Q: What are the target and the starting design?

A: The target is a bacterial SRPBCC family protein: MASIQKELIIEVDAGRVWSVLRDVAHVDRLFAGVLTGARLDGDVRTVTFANGLVVRERIIGIDDARQRVVYSVLDQPFQHHSASMHVLPEEGERCRFIWISDFLPNSLVEMVSPLVEDGARVMKQNLESGRTPPP

The starting design is a 72-residue minibinder: SLEEELERLERQARILASMIRFVRRMMKIYGKRAEDEDDREIYEWAKEQFKEMLERLREVLAKIREVKAAMQ

Predicted structure:
Amino acid sequence: MASIQKELIIEVDAGRVWSVLRDVAHVDRLFAGVLTGARLDGDVRTVTFANGLVVRERIIGIDDARQRVVYSVLDQPFQHHSASMHVLPEEGERCRFIWISDFLPNSLVEMVSPLVEDGARVMKQNLESGRTPPP
Amino acid sequence: SLEEELERLERQARILASMIRFVRRMMKIYGKRAEDEDDREIYEWAKEQFKEMLERLREVLAKIREVKAAMQ
């Protein structure tokens, strides 16, 4: 099983980051520049990437106590996928963002890794610039 | 209006072109390692996506030609 863990410091307090992150239907605002659309129907979120790729994700859980969201990509070419985004408080107006993706087949790491890297970079920029949408 | 329809179609064509480029990159990466069953399955998925997107692009381009002709 391939596992990617991306961890970064965001210069925004954890509560504010979580308020944006937990609004799963508007994930395209959080990842503006990488995503161009998102729609939630029941527990299945459909996201559209800037390159036109459309992906369906099941929202597995939103844990406000832990400030953690778990989702699973439903579409090929994944045989299995589970991912989580987790926000931990840091001193000052900062937080630690932890994004874990676990998937099969292992060789998909070539496709997924650059997407996670770009996504993390863009998300951090959006949050720190104040361009996040209202809740 | 015909102008609004043309703009919509041209946006669709640009999105399809971008998606085609992404899928071609995936075909390159996974096609070189086709002896691995998982890589072969990913390649075949990407190849099917590529074929579908090319057909859709042809359809959109044909509609663009029709709309442009109607605007004259």
């Amino acid at each position: 099983m391939a596992s990617i863990q991306k961890e970064l410091i965001i210069e925004v307090d954890a509560g504010r980051v979580w308020s944006v992150l937990r609004d799963v239907a508007h994930v395209d605002r959080l990842f503006a520049g990488v995503l161009t659309g998102a729609r939630l129907d029941g527990d299945v979120r459909t996201v559209t990437f800037a390159n036109g790729l459309v992906v369906r994700e099941r929202i597995i859980g939103i844990d406000d106590a832990r400030q953690r969201v778990v989702y699973s990509v439903l579409d090929q070419p994944f045989q299995h996928h589970s991912a989580s985004m987790h926000v931990l408080p840091e001193e000052g107006e900062r937080c630690r963002f932890i994004w874990i993706s676990d998937f099969l087949p292992n060789s998909l790491v070539e496709m997924v890794s650059p997407l996670v890297e770009d996504g993390a970079r863009v998300m951090k920029q959006n949050l720190e610039s104040g361009r996040t949408p209202p809740p | 209006s015909l102008e609004e329809e043309l703009e919509r179609l041209e946006r669709q064509a640009r999105i399809l072109a971008s998606m085609i480029r992404f899928v071609r990159r995936m075909m390159k990466i996974y096609g070189k390692r086709a002896e691995d069953e998982d890589d072969r399955e990913i390649y075949e998925w990407a190849k099917e996506q590529f074929k579908e997107m090319l057909e859709r692009l042809r359809e959109v381009l044909a509609k663009i030609r029709e709309v442009k002709a109607a605007m004259q």

All structures and outcomes here are computed by structure prediction, not measured.

Q: How does the binder sit?

A: Its first helix runs from target N51 and L53 to the target helix bearing S107, E110 and M111. Its second helix meets target Q76, P77, Q79, P105, S107 and L108.

Q: Binder Y30 rests against target S107 and hydrogen-bonds to the backbone of S107 and M111. Does Y30H help or harm predicted binding?

A: It harms it, and the binder has no reliable placement. Histidine is shorter and probably cannot reach the backbone as tyrosine's hydroxyl does.

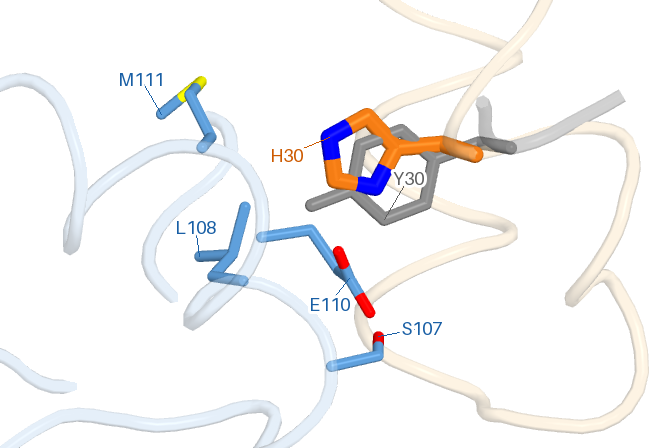
Y30H overlaid on the earlier pose near target S107, L108, E110 and M111, with the old side chain gray, the new one orange and target residues blue. Dashes in these pictures mark polar contacts in a single prediction; only those that persist from model to model count as bonds in the text.

Q: Binder I15 grazes target N51 and G52, D39 hydrogen-bonds to target S107, I42 contacts target L108, and W45 lies against target Q76 and P77. How do I15F, D39S, I42L and W45D together rate for predicted affinity?

A: Strongly negative, with no dependable pose. Trading a broad tryptophan ring for a small charged group could be costly, but no change is isolated.

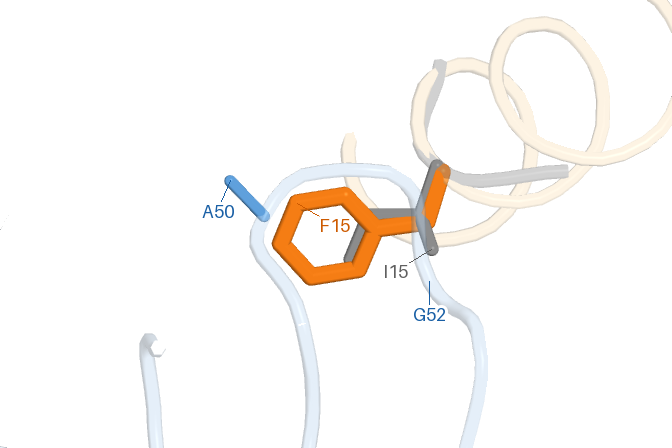
I15F overlaid on the earlier pose, beside target A50 and G52.

Q: The next variant has Y30R, R33L, D38E and I42F. Besides the Y30 and I42 contacts, this involves binder R33's salt bridge to target E110, and binder D38, which hydrogen-bonds to target Q79 and touches P105. How is it classified?

A: As sharply affinity-reducing in the prediction. The docking is uncertain, perhaps because several polar links are disturbed at once.

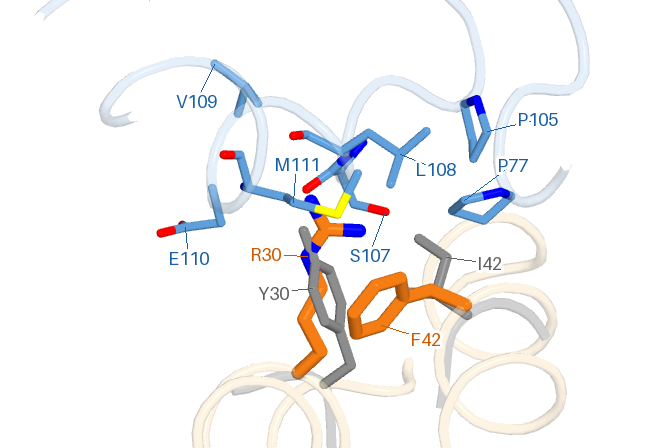
Y30R and I42F overlaid on the earlier pose, with target P77, P105 and S107 through M111.

Q: Binder F22 leans on target M111. Is F22Q expected to help or harm?

A: To harm, and no clear binding position emerges. A polar amide is probably a poor substitute for a ring against methionine's greasy side chain.

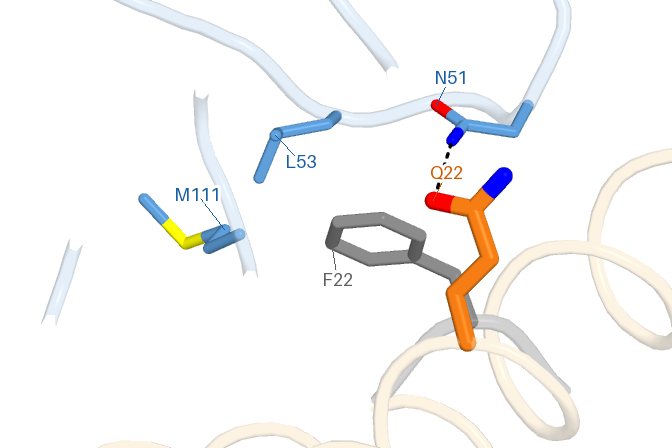
F22Q with target N51, L53 and M111.

Q: How does F22L rate, at that same contact with target M111?

A: Negative for predicted affinity, again without a trustworthy pose. Leucine is hydrophobic, so that property alone seems insufficient.

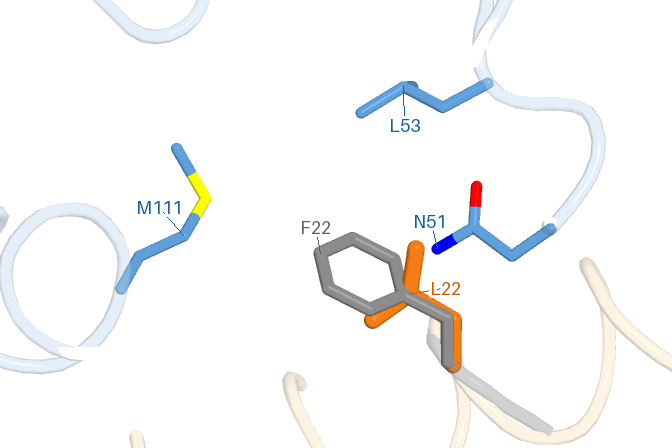
F22L overlaid on the earlier pose, near target N51, L53 and M111.

Q: R33Y replaces the binder's salt-bridge partner for target E110. Which class does it fall in?

A: Affinity-reducing, by prediction, with the placement unresolved. Tyrosine can donate a hydrogen bond, but it lacks the positive charge that presumably suits this glutamate.

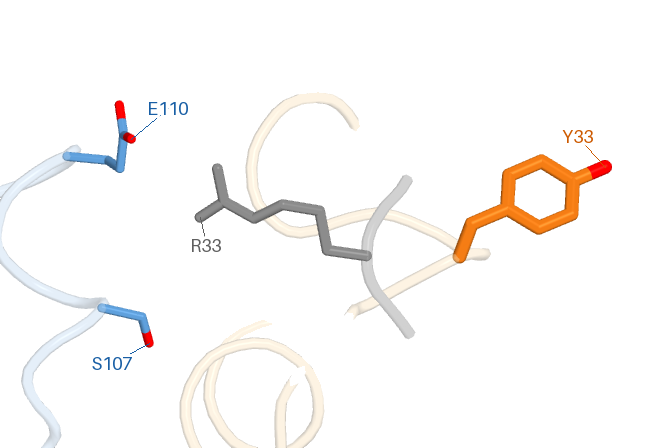
R33Y overlaid on the earlier pose, beside target S107 and E110.

Q: Back at the binder ring against target M111, does F22I help or harm?

A: It harms predicted binding and leaves the pose in doubt. Glutamine, leucine and isoleucine all fall short, suggesting that phenylalanine's size and flat face matter.

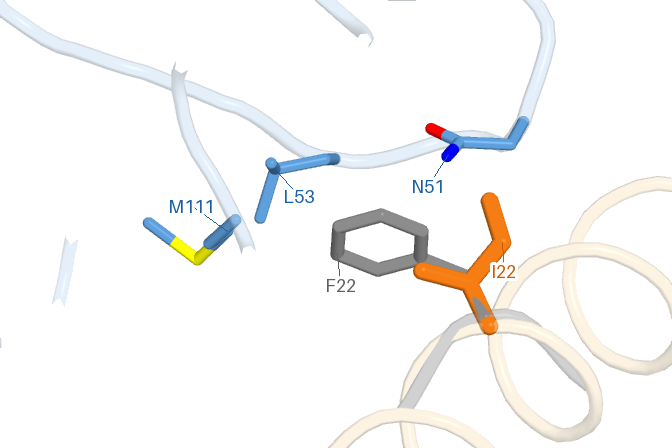
F22I overlaid on the earlier pose, near target N51, L53 and M111.

Q: Binder M19 touches target N51 and L53, and its backbone hydrogen-bonds to that of N51. How do you rate M19Q?

A: Positive for predicted affinity, so it becomes the current lead. Q19 keeps the backbone bond, contacts target G52 and hydrogen-bonds to its backbone. An amide plausibly suits this exposed polar edge. Elsewhere, binder E41 replaces D38 in bonding to target Q79, and binder I42 adds contacts with target P105 and S107.

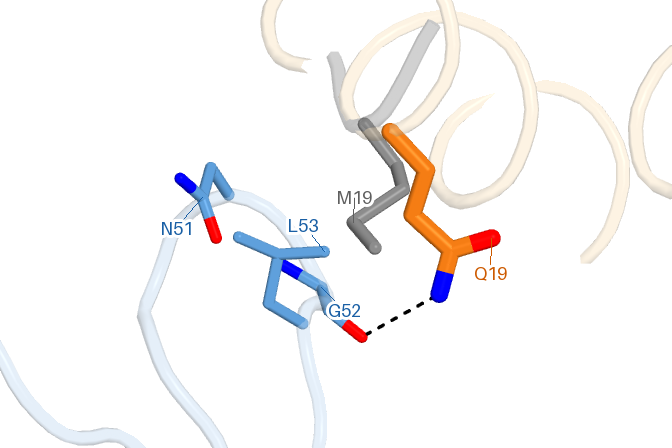
M19Q with target N51, G52 and L53.

Q: Next come S18R, Q19L, D36M and I42V. Binder S18 touches target N51, Q19 and I42 have the contacts just described, and loop residue D36 has no lasting partner. How is this classified?

A: As strongly affinity-reducing in the model, with no settled pose. Leucine cannot form side-chain hydrogen bonds and valine offers less surface than isoleucine, but the causes cannot be separated.

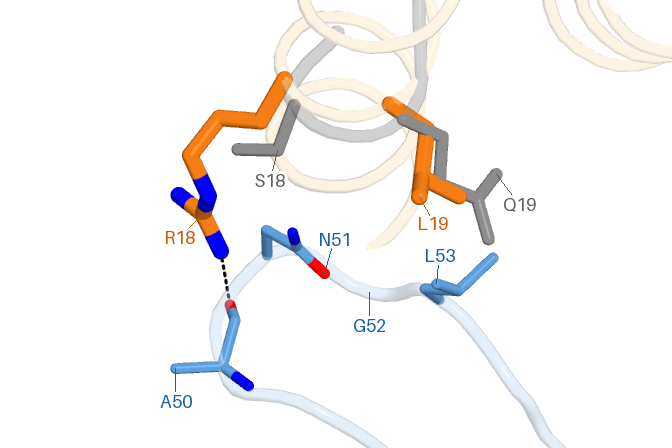
Q19L and S18R with target A50, N51, G52 and L53.

Q: In the current lead, binder Q19 bonds to target N51 and G52, F22 touches target L53 and M111, E41 bonds to target Q79, and D36 is free. Do Q19F, F22L, D36E and E41D help or harm?

A: They harm predicted binding, and the binder shifts. F19 touches target N51 without the hydrogen bonds, while L22 meets target M111, P114 and L115. Binder E36 and D41 have no steady partners, and D38 regains target Q79. The lost bonds may contribute, as may F22L, which is also unfavorable alone.

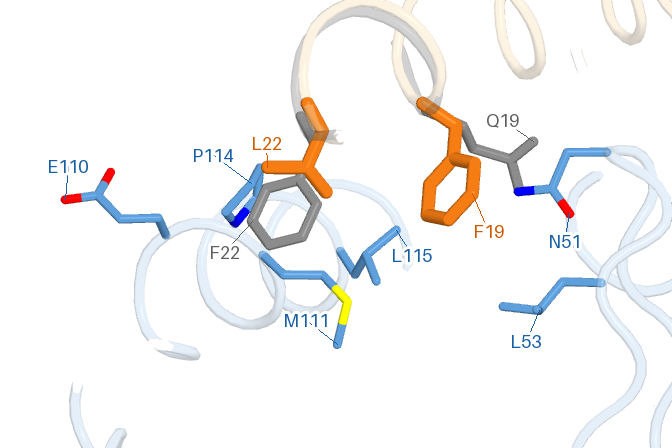
F22L and Q19F, with the old binder overlaid on the new pose, near target N51, L53, M111, P114 and L115.

Q: Binder I15 only brushes target N51 and G52. How does I15Y rate?

A: Strongly positive for predicted affinity, making it the current lead. Y15 lies against target A50 and N51, probably because its larger ring covers surface that isoleucine hardly reaches. Binder L16 gains contact with target N51 as S18 loses it, and binder Q19 trades its earlier hydrogen bonds for a different one to N51.

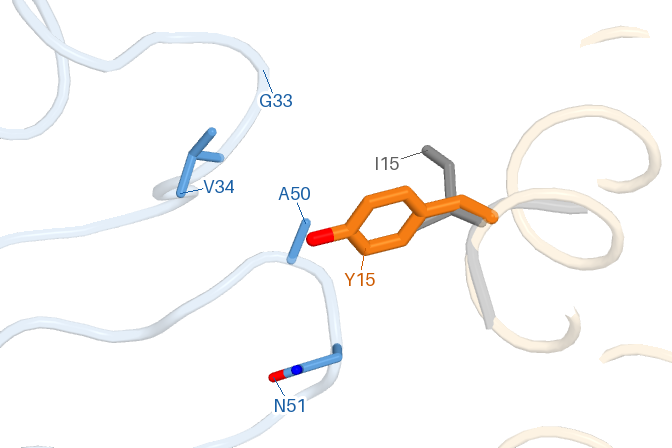
I15Y, with the old binder overlaid on the new pose, near target G33, V34, A50 and N51.

Q: Binder Y30 and D39 both bond to target S107, Y30 also bonds to M111, E41 skims target Q79, and I42 contacts target L108. Classify Y30Q, D39E, E41I and I42Q together.

A: Markedly affinity-reducing, as predicted, with no convincing pose. Altered hydrogen-bond reach and a polar group beside target L108 are both possible causes.

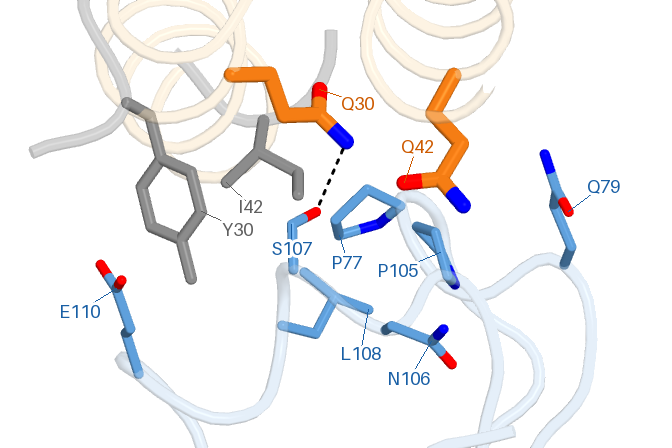
Y30Q and I42Q with target P77, Q79, P105, S107, L108 and E110.

Q: Binder E66, on the second helix, has no steady contact with the target. Does E66R help or harm?

A: It greatly harms predicted binding. R66 makes no steady contact either, so the contacts do not explain this.

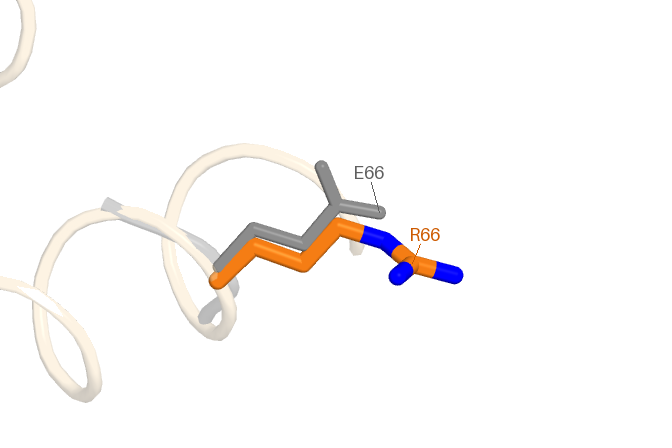
E66R, with the old binder overlaid on the new pose and no target residue near enough to draw.

Q: Binder E4 is off the interface, L16 touches target N51, and R56 bonds to target N51's backbone and touches G52. Rate E4G, L16T and R56M.

A: Positive in the prediction, and all three enter the current lead. G4 makes no steady contact, T16 still touches target N51, and M56 rests against target N51 and G52. Binder Q12 now touches target A50 and bonds to its backbone, and Y15 reaches target V34, while Q19 lets go of N51. A closer fit around this loop may be responsible, though no single change can be credited.

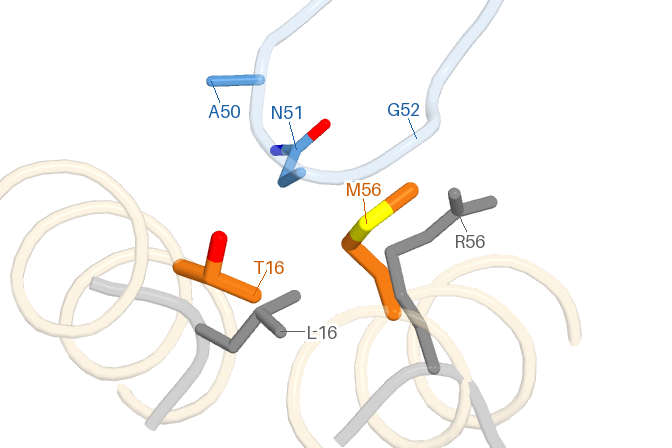
R56M and L16T with target A50, N51 and G52.

Q: Binder Y15 now covers target V34, A50 and N51, Y30 holds target S107 and M111, and D39 bonds to S107. Classify Y15N, Y30T and D39L.

A: Heavily affinity-reducing, according to the model, and the placement is unreliable. Two rings and a hydrogen-bonding carboxylate disappear together, which likely weakens both ends of the interface.

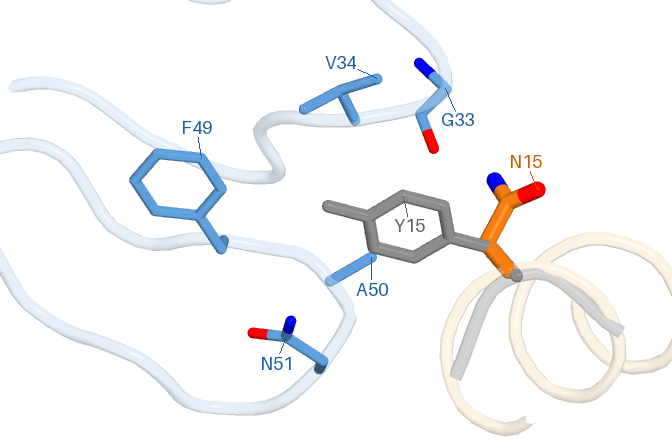
Y15N overlaid on the earlier pose, near target G33, V34, F49, A50 and N51.

Q: Binder R11, K32 and A46 have no steady target contacts, and E52 just grazes target N51. Do R11A, K32A, A46L and E52I help or harm?

A: They help predicted binding and join the current lead. Both alanines remain out of contact, L46 brushes target M111, and I52 sits against target G52 and L53. Binder Q49 and M53 also gain contact with target L53. Better nonpolar cover of that leucine is a plausible reason, although the changes are not separated.

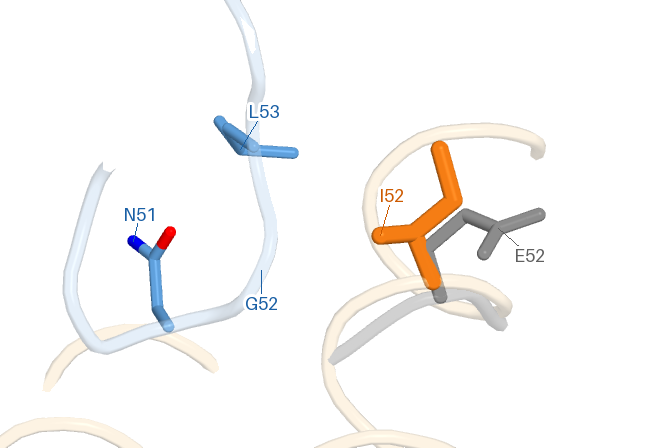
E52I with target N51, G52 and L53.

Q: Which design is best overall?

A: That last variant, carrying E4G, R11A, I15Y, L16T, M19Q, K32A, A46L, E52I and R56M. Its interface is confidently modelled, and its predicted binding is far better than the starting design's.

Its sequence is: SLEGELERLEAQARYTASQIRFVRRMMKIYGARAEDEDDREIYEWLKEQFKIMLEMLREVLAKIREVKAAMQ

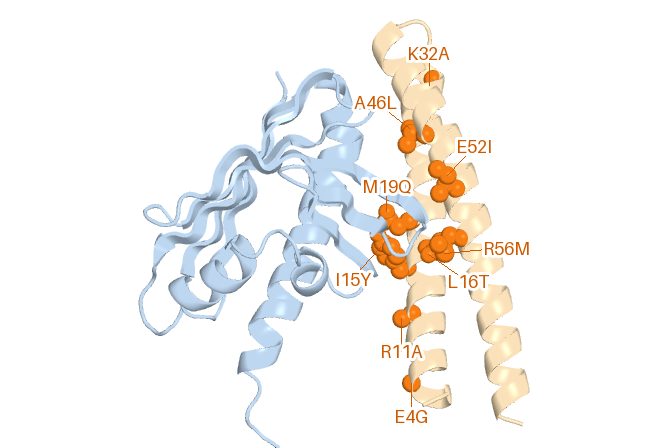
The final complex, with the target pale blue, the binder pale orange and side chains that differ from the start as orange spheres.

Q: What does this target want from a binder?

A: At the target helix, the predictions favor keeping phenylalanine at binder 22 against M111, P114 and L115, tyrosine at 30 for backbone hydrogen bonds, and arginine at 33 opposite E110. Single changes support each. Binder M26, D38, D39, I42 and W45 complete that side, with the aspartates bonding to target Q79 and S107 and the others supplying nonpolar surface. Their individual importance is less certain, since none is changed alone.

Around target A50 to L53, the predictions favor tyrosine at binder 15, the largest gain from a single change, and glutamine over methionine at 19, although Q19's contacts do not persist. Binder T16, I52 and M56 fit here too, with support only from combined changes.

The predictions argue against smaller side chains at binder 22 or 30, losing the charge at 33, and replacing several interface residues around target S107 at once. They also disfavor E66R, so a position without target contacts is not automatically safe to change.